Q: How can a small helical binder grip a site on FucIase, from Actinomycetes, where nonpolar side chains and glycines lie among charged groups?

The target sequence is: MARIGVSSISDGRDFVARDLVGHIDDATTALAEALRKEGHEVIVAPEIVWTNELATSQARWLADRRPDLTIFNYAVWAFPHFTMLAAEATPGPLLLMANIDPAQPGMVGMLAGGGGLDQIGRVHSRAWGDIEDPAVRGRVLT

The starting binder is: GEEEKKKEMLKKLRKLLEDYDTATSSEDVIDVHKKMAKVVGEYFDDIDNGSELIYNVFVDFFS

The two are predicted to dock like this:
Amino acid sequence: MARIGVSSISDGRDFVARDLVGHIDDATTALAEALRKEGHEVIVAPEIVWTNELATSQARWLADRRPDLTIFNYAVWAFPHFTMLAAEATPGPLLLMANIDPAQPGMVGMLAGGGGLDQIGRVHSRAWGDIEDPAVRGRVLT
Amino acid sequence: GEEEKKKEMLKKLRKLLEDYDTATSSEDVIDVHKKMAKVVGEYFDDIDNGSELIYNVFVDFFS
């Protein structure tokens, strides 16, 4: 049982954010519901991160609610500097999460963001795969 | 050898970043990212090991 914050991070071009908002929301909802089924309280940041201002504001919104774990979710490509800005405003444990389904490739955005965090020494974990897979869910809280 | 495979992988990623940069539709952006995921997955046995290289390629391309 944990309180888990979720923020979804996207590409910074508005036509990507606009055209794919439904897709990103569906992936975010699937992640949140899978974690709630495991008995966790899940708090979802209200806006998808597609600007510098949103990266900071959504991370602060979650931090104000004192989660035990914060997850950055990558349903599509994401500019790595959004990850770094959001992490700067995120105290405590951080997990980067992507579904590696070829039809919905967030993996490269997750890895790029993680690479940036590695270079500045920001401790975090990564998980990838289908959140409906129990092994993937198990990695989320370890 | 392995340096040749790395150079070829990096060449593919840079070409895909060009396609990403010039894409004008979300469908094209998704296609490019699917291809990037394939290139990364074929080269790295453990994709975690590619994280800093991918970050550096992105930064170098957009700098």
């Amino acid at each position: 049982m944990a309180r888990i914050g979720v923020s979804s991070i996207s590409d910074g071009r508005d036509f990507v954010a606009r055209d794919l908002v439904g897709h990103i929301d569906d992936a975010t909802t699937a992640l949140a519901e899978a974690l709630r089924k495991e008995g966790h309280e899940v708090i979802v940041a209200p806006e998808i991160v597609w600007t510098n201002e949103l990266a900071t504001s959504q991370a602060r919104w979650l931090a104000d609610r004192r989660p035990d774990l914060t997850i950055f979710n990558y349903a599509v490509w994401a500019f790595p500097h959004f990850t770094m800005l959001a992490a700067e405003a995120t105290p405590g444990p951080l997990l980067l999460m992507a579904n590696i389904d070829p039809a919905q490739p967030g993996m490269v955005g997750m890895l790029a963001g993680g690479g940036g965090l590695d270079q500045i020494g920001r401790v975090h974990s990564r998980a990838w795969g289908d959140i409906e897979d129990p092994a993937v869910r198990g990695r989320v809280l370890t | 050898g392995e340096e040749e495979k790395k150079k070829e992988m990096l060449k593919k990623l840079r070409k895909l970043l060009e396609d990403y940069d010039t894409a004008t539709s979300s469908e094209d952006v998704i296609d490019v990212h699917k291809k990037m995921a394939k290139v990364v997955g074929e080269y790295f046995d453990d994709i975690d090991n590619g994280s800093e290289l991918i970050y550096n390629v992105f930064v170098d391309f957009f700098s």

A: It must cover the nonpolar surface without burying unpaired charges. Everything said here about binding comes from computed structures and outcomes, not measurements.

Q: Consider binder mutations T to F at position 24 and Y to Q at position 55. Do they raise, lower, or preserve predicted binding?

A: They lower it sharply, leaving no reliable pose. Loop residue T24 only grazes target F15, whereas Y55, in helix 3, lies against target P80, M84, A112, G115, G116 and Q119. Glutamine probably cannot replace that broad ring, though either mutation could be responsible.

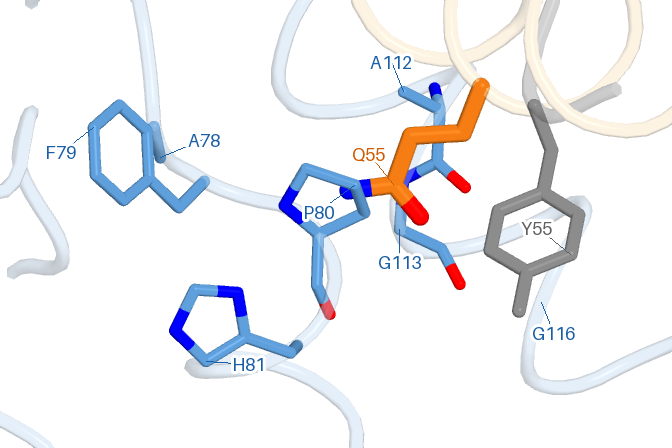
Y to Q at position 55, overlaid on the starting pose near target P80 and A112, with the old side chain gray, the new orange and the target blue. Here and below, any dashes link polar atoms that lie close in one sampled model; the text follows the consensus of the predictions, so the two can differ.

Q: Does the variant with Y to L at position 20 and F to Y at position 58 show enhanced predicted affinity?

A: No, diminished. In helix 1, leucine loses Y20's hydrogen bonds to target D11 and W77 and its packing on D11 and F79. Y58 gains a hydrogen bond to target H81, which apparently does not compensate.

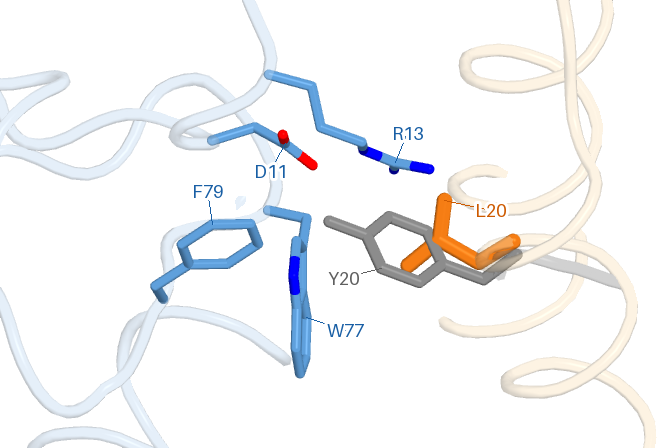
Y to L at position 20, with target D11, R13, W77 and F79.

Q: Say whether H to L at position 33 with A to V at position 37 raises predicted binding.

A: It doesn't; binding is flat. In helix 2, leucine touches target W77 as histidine does. Valine adds packing against target P105 and V108, with no evident net benefit.

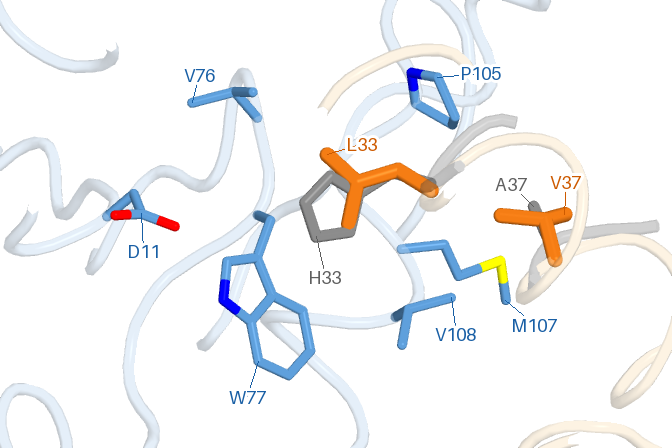
H to L at position 33 and A to V at position 37, with target W77, P105 and V108.

Q: Is the binder predicted to be worse after I to D at position 30 and F to Y at position 58?

A: Yes, it binds worse, and its placement becomes uncertain. I30 rests against target L20, where a carboxylate would plausibly be costly to bury, but its effect is not isolated.

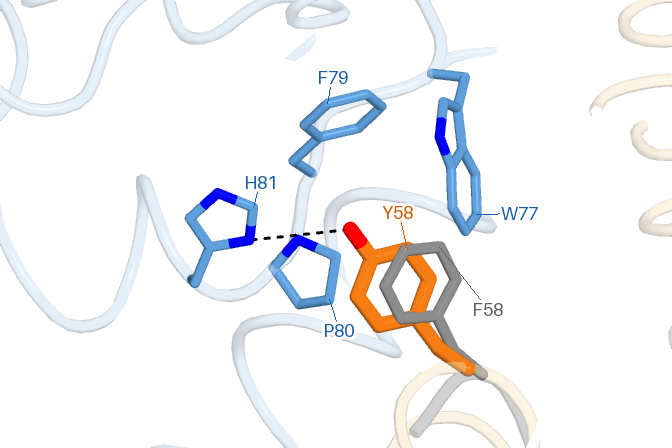
F to Y at position 58, with target W77, P80 and H81.

Q: Judge the variant with F to L at position 58: does predicted binding drop?

A: No, it holds steady. Leucine keeps the packing against target W77 and P80, suggesting that an aromatic ring is optional here.

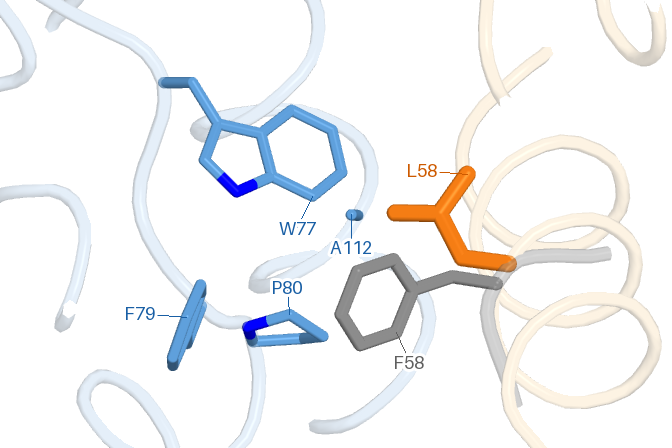
F to L at position 58, with target W77 and P80.

Q: Consider S to A at position 51. What happens to predicted binding?

A: It rises, making this variant the current lead. Alanine, in helix 3, gives up serine's hydrogen bond to target R126 but still touches L111. A small nonpolar group may suit this spot better than a hydroxyl that must shed water.

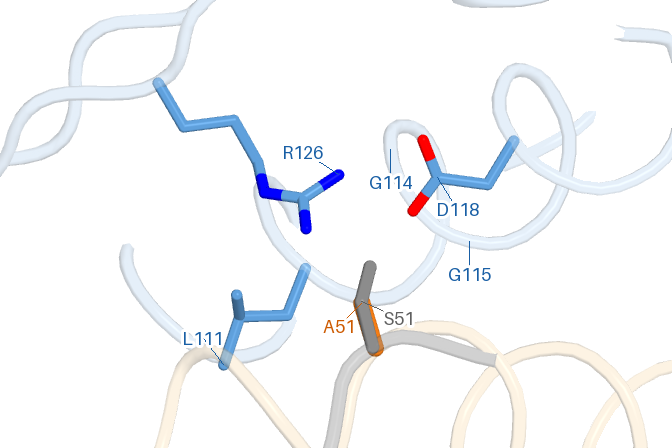
S to A at position 51, with target L111 and R126.

Q: Does M to R at position 36 enhance predicted affinity over the current lead?

A: No, it diminishes it. Both side chains reach from helix 2 to target W77 and V108, so the likely cost is a charge beside nonpolar surface.

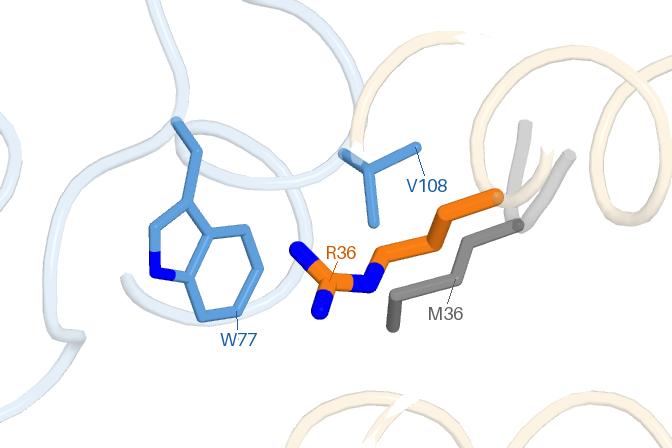
M to R at position 36, with target W77 and V108.

Q: Say whether A to V at position 51 with E to Q at position 52 raises predicted binding.

A: It doesn't; it lowers it. Valine adds contact with target R126. Glutamine trades E52's packing along target G115, D118 and Q119 for a hydrogen bond to Q119, while binder N56 loses its own bond to that residue. Crowding or lost packing could explain the decline.

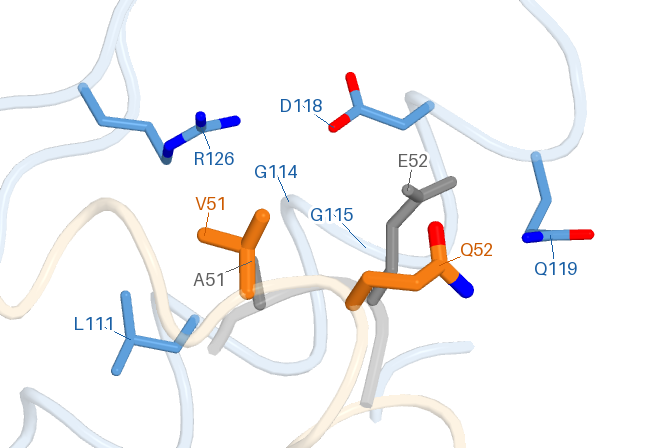
A to V at position 51 and E to Q at position 52, with target L111, Q119 and R126.

Q: Is the binder predicted to be worse after M to Q at position 36?

A: No, it binds about the same. Glutamine keeps the contact with target V108 and loses that with W77. Tolerance of a neutral polar group supports the idea that arginine's charge or length is the trouble.

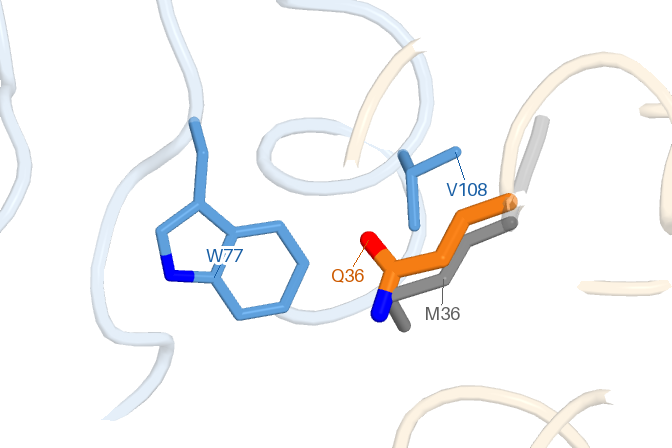
M to Q at position 36, with target W77 and V108.

Q: Judge the variant with D to E at position 48 and Y to D at position 55: does predicted binding drop?

A: Yes, steeply, and no dependable pose emerges. In the lead, D48 forms a salt bridge with target R126, which a longer side chain might disturb. Aspartate at 55 swaps a ring for a charge near target A112, G115 and G116, probably the greater disruption.

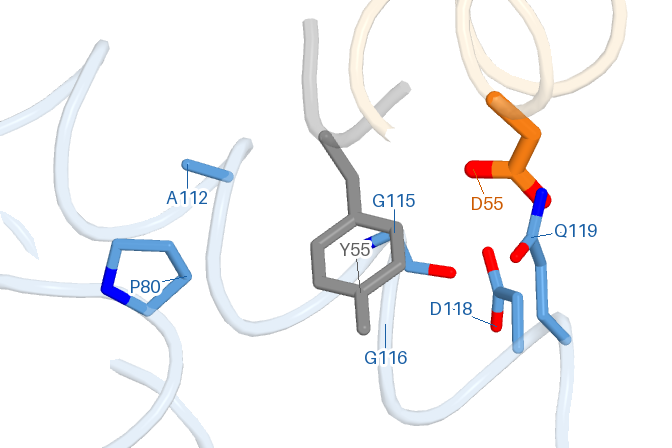
Y to D at position 55, overlaid on the lead's pose near target A112, G115 and G116.

Q: Consider K to Q at position 34 with F to Y at position 58. How does predicted binding respond?

A: It rises, and both mutations enter the current lead. K34 touches target A103; glutamine instead hydrogen-bonds to the backbone of P102 and packs against P105. Y58 keeps phenylalanine's contacts. The new bond may help, but neither mutation is assessed alone.

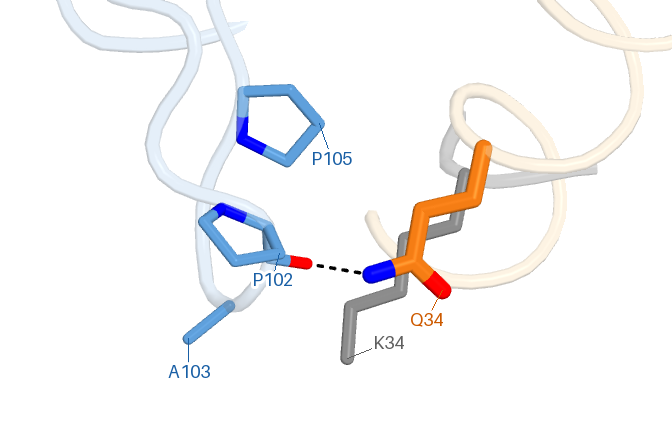
K to Q at position 34, with target P102, A103 and P105.

Q: Does the variant with I to L at position 30 and I to R at position 47 show enhanced predicted affinity?

A: No, greatly diminished. Position 30 shifts from target L20 and Q104 to P105. Arginine, in helix 3, keeps target M107 but loses L111. Both mutations disturb nonpolar packing, and either could account for the fall.

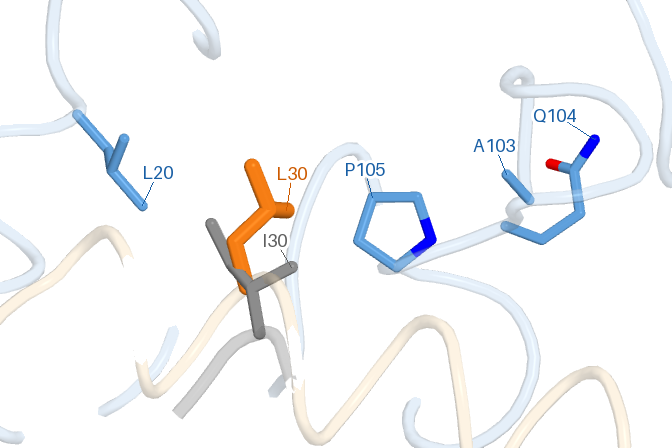
I to L at position 30, with target L20, Q104 and P105.

Q: Say whether D to S at position 21 with E to Y at position 52 raises predicted binding.

A: It doesn't; it lowers it greatly. Serine loses D21's glancing contact with target R13. Tyrosine keeps target Q119 but leaves G115 and D118, while binder I47 and N56 lose contacts with target L111 and Q119. The ring may unsettle helix 3, or removing a negative charge near R13 may matter.

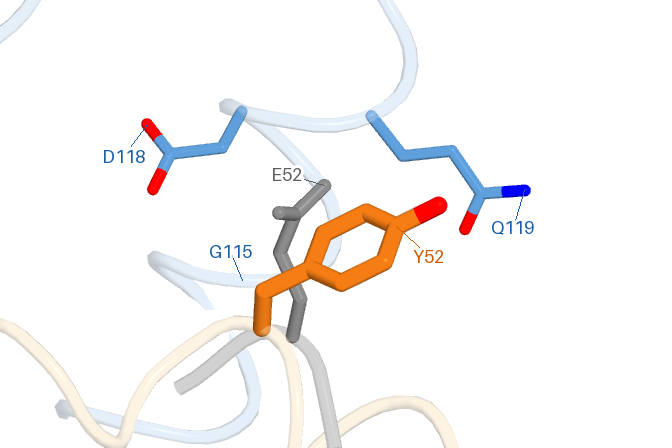
E to Y at position 52, with target G115, D118 and Q119.

Q: Is the binder predicted to be worse after A to M at position 23?

A: Yes, much worse. The backbone of A23 hydrogen-bonds to target R13, whereas methionine loses that bond and merely brushes R13 and F15. Its bulk probably displaces this binder loop.

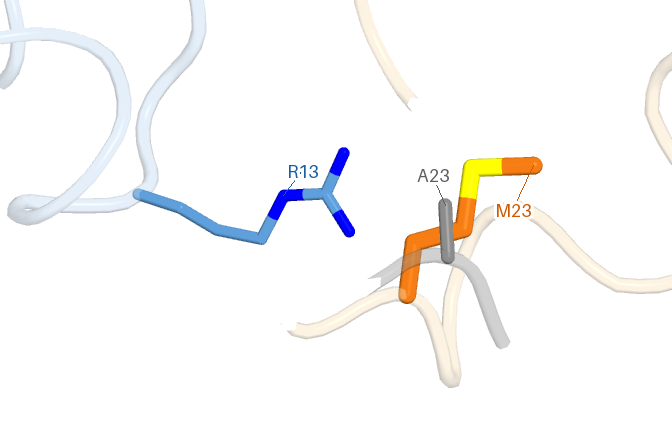
A to M at position 23, with target R13.

Q: Judge the variant with Y to L at position 20 and Y to F at position 55: does predicted binding drop?

A: Yes, heavily. Leucine again forfeits the hydrogen bonds to target D11 and W77. Phenylalanine retains all of Y55's packing and adds target M84, so the contacts do not reveal whether the missing hydroxyl matters.

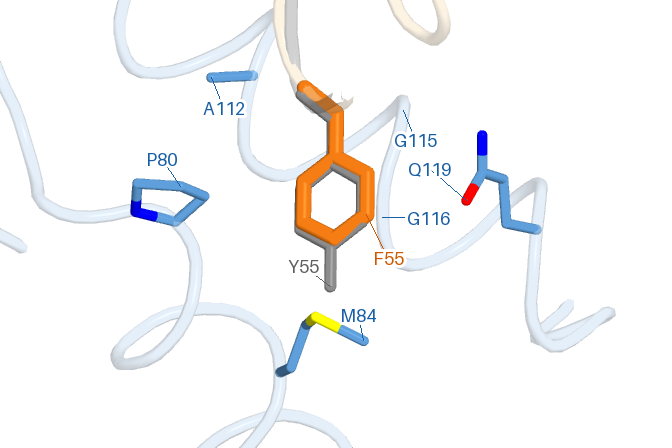
Y to F at position 55, with target P80, M84, A112 and Q119.

Q: Consider Y to L at position 20 with H to V at position 33. Is predicted binding raised, lowered, or preserved?

A: Raised, so this becomes the current lead. L20 keeps its backbone hydrogen bond to target R13 and packs only against W77. V33 also touches W77, while losing target V108. Lost contacts do not explain a gain, though two aliphatic side chains may fit better around the tryptophan. Leucine at 20 evidently depends on its context.

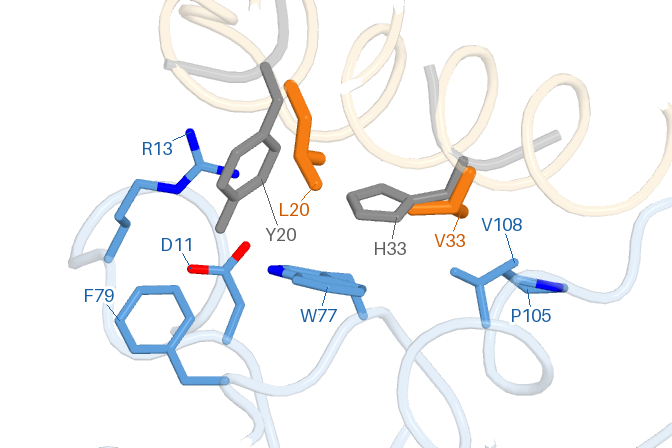
Y to L at position 20 and H to V at position 33, with target R13, W77 and V108.

Q: Which design is best overall?

A: That lead, carrying binder L20, V33, Q34, A51 and Y58. It is predicted to bind far better than the start, with a confidently modelled interface, although Q34's contacts no longer appear.

Its sequence is: GEEEKKKEMLKKLRKLLEDLDTATSSEDVIDVVQKMAKVVGEYFDDIDNGAELIYNVYVDFFS

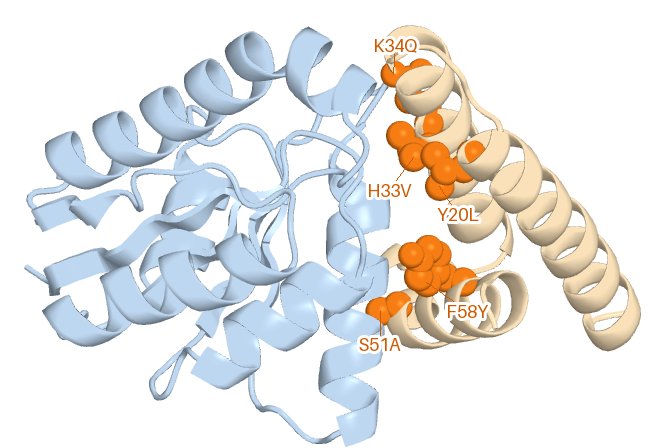
The final complex, with the target pale blue, the binder pale orange and side chains that differ from the start as orange spheres.

Q: What does this target want from a binder?

A: The predictions favor nonpolar cover for target W77, from binder L20 paired with V33 and a hydrophobic residue at 58. Binder I30 meets target L20, and I47, I54 and a small A51 surround target L111. Y55 spreads over the target's glycine-bearing helix, and every variant replacing it fares far worse, though always with a second mutation.

Among polar contacts, the favored designs keep binder D48 paired with target R126, E52 and N56 beside target Q119, and S26 bonded to target D19. Position 34 accepts glutamine, and 36 takes methionine or glutamine. The predictions disfavor bulk at 23 and arginine at 36 and, less certainly because mutations are paired, charges at 30, 47 or 55, valine at 51 and tyrosine at 52.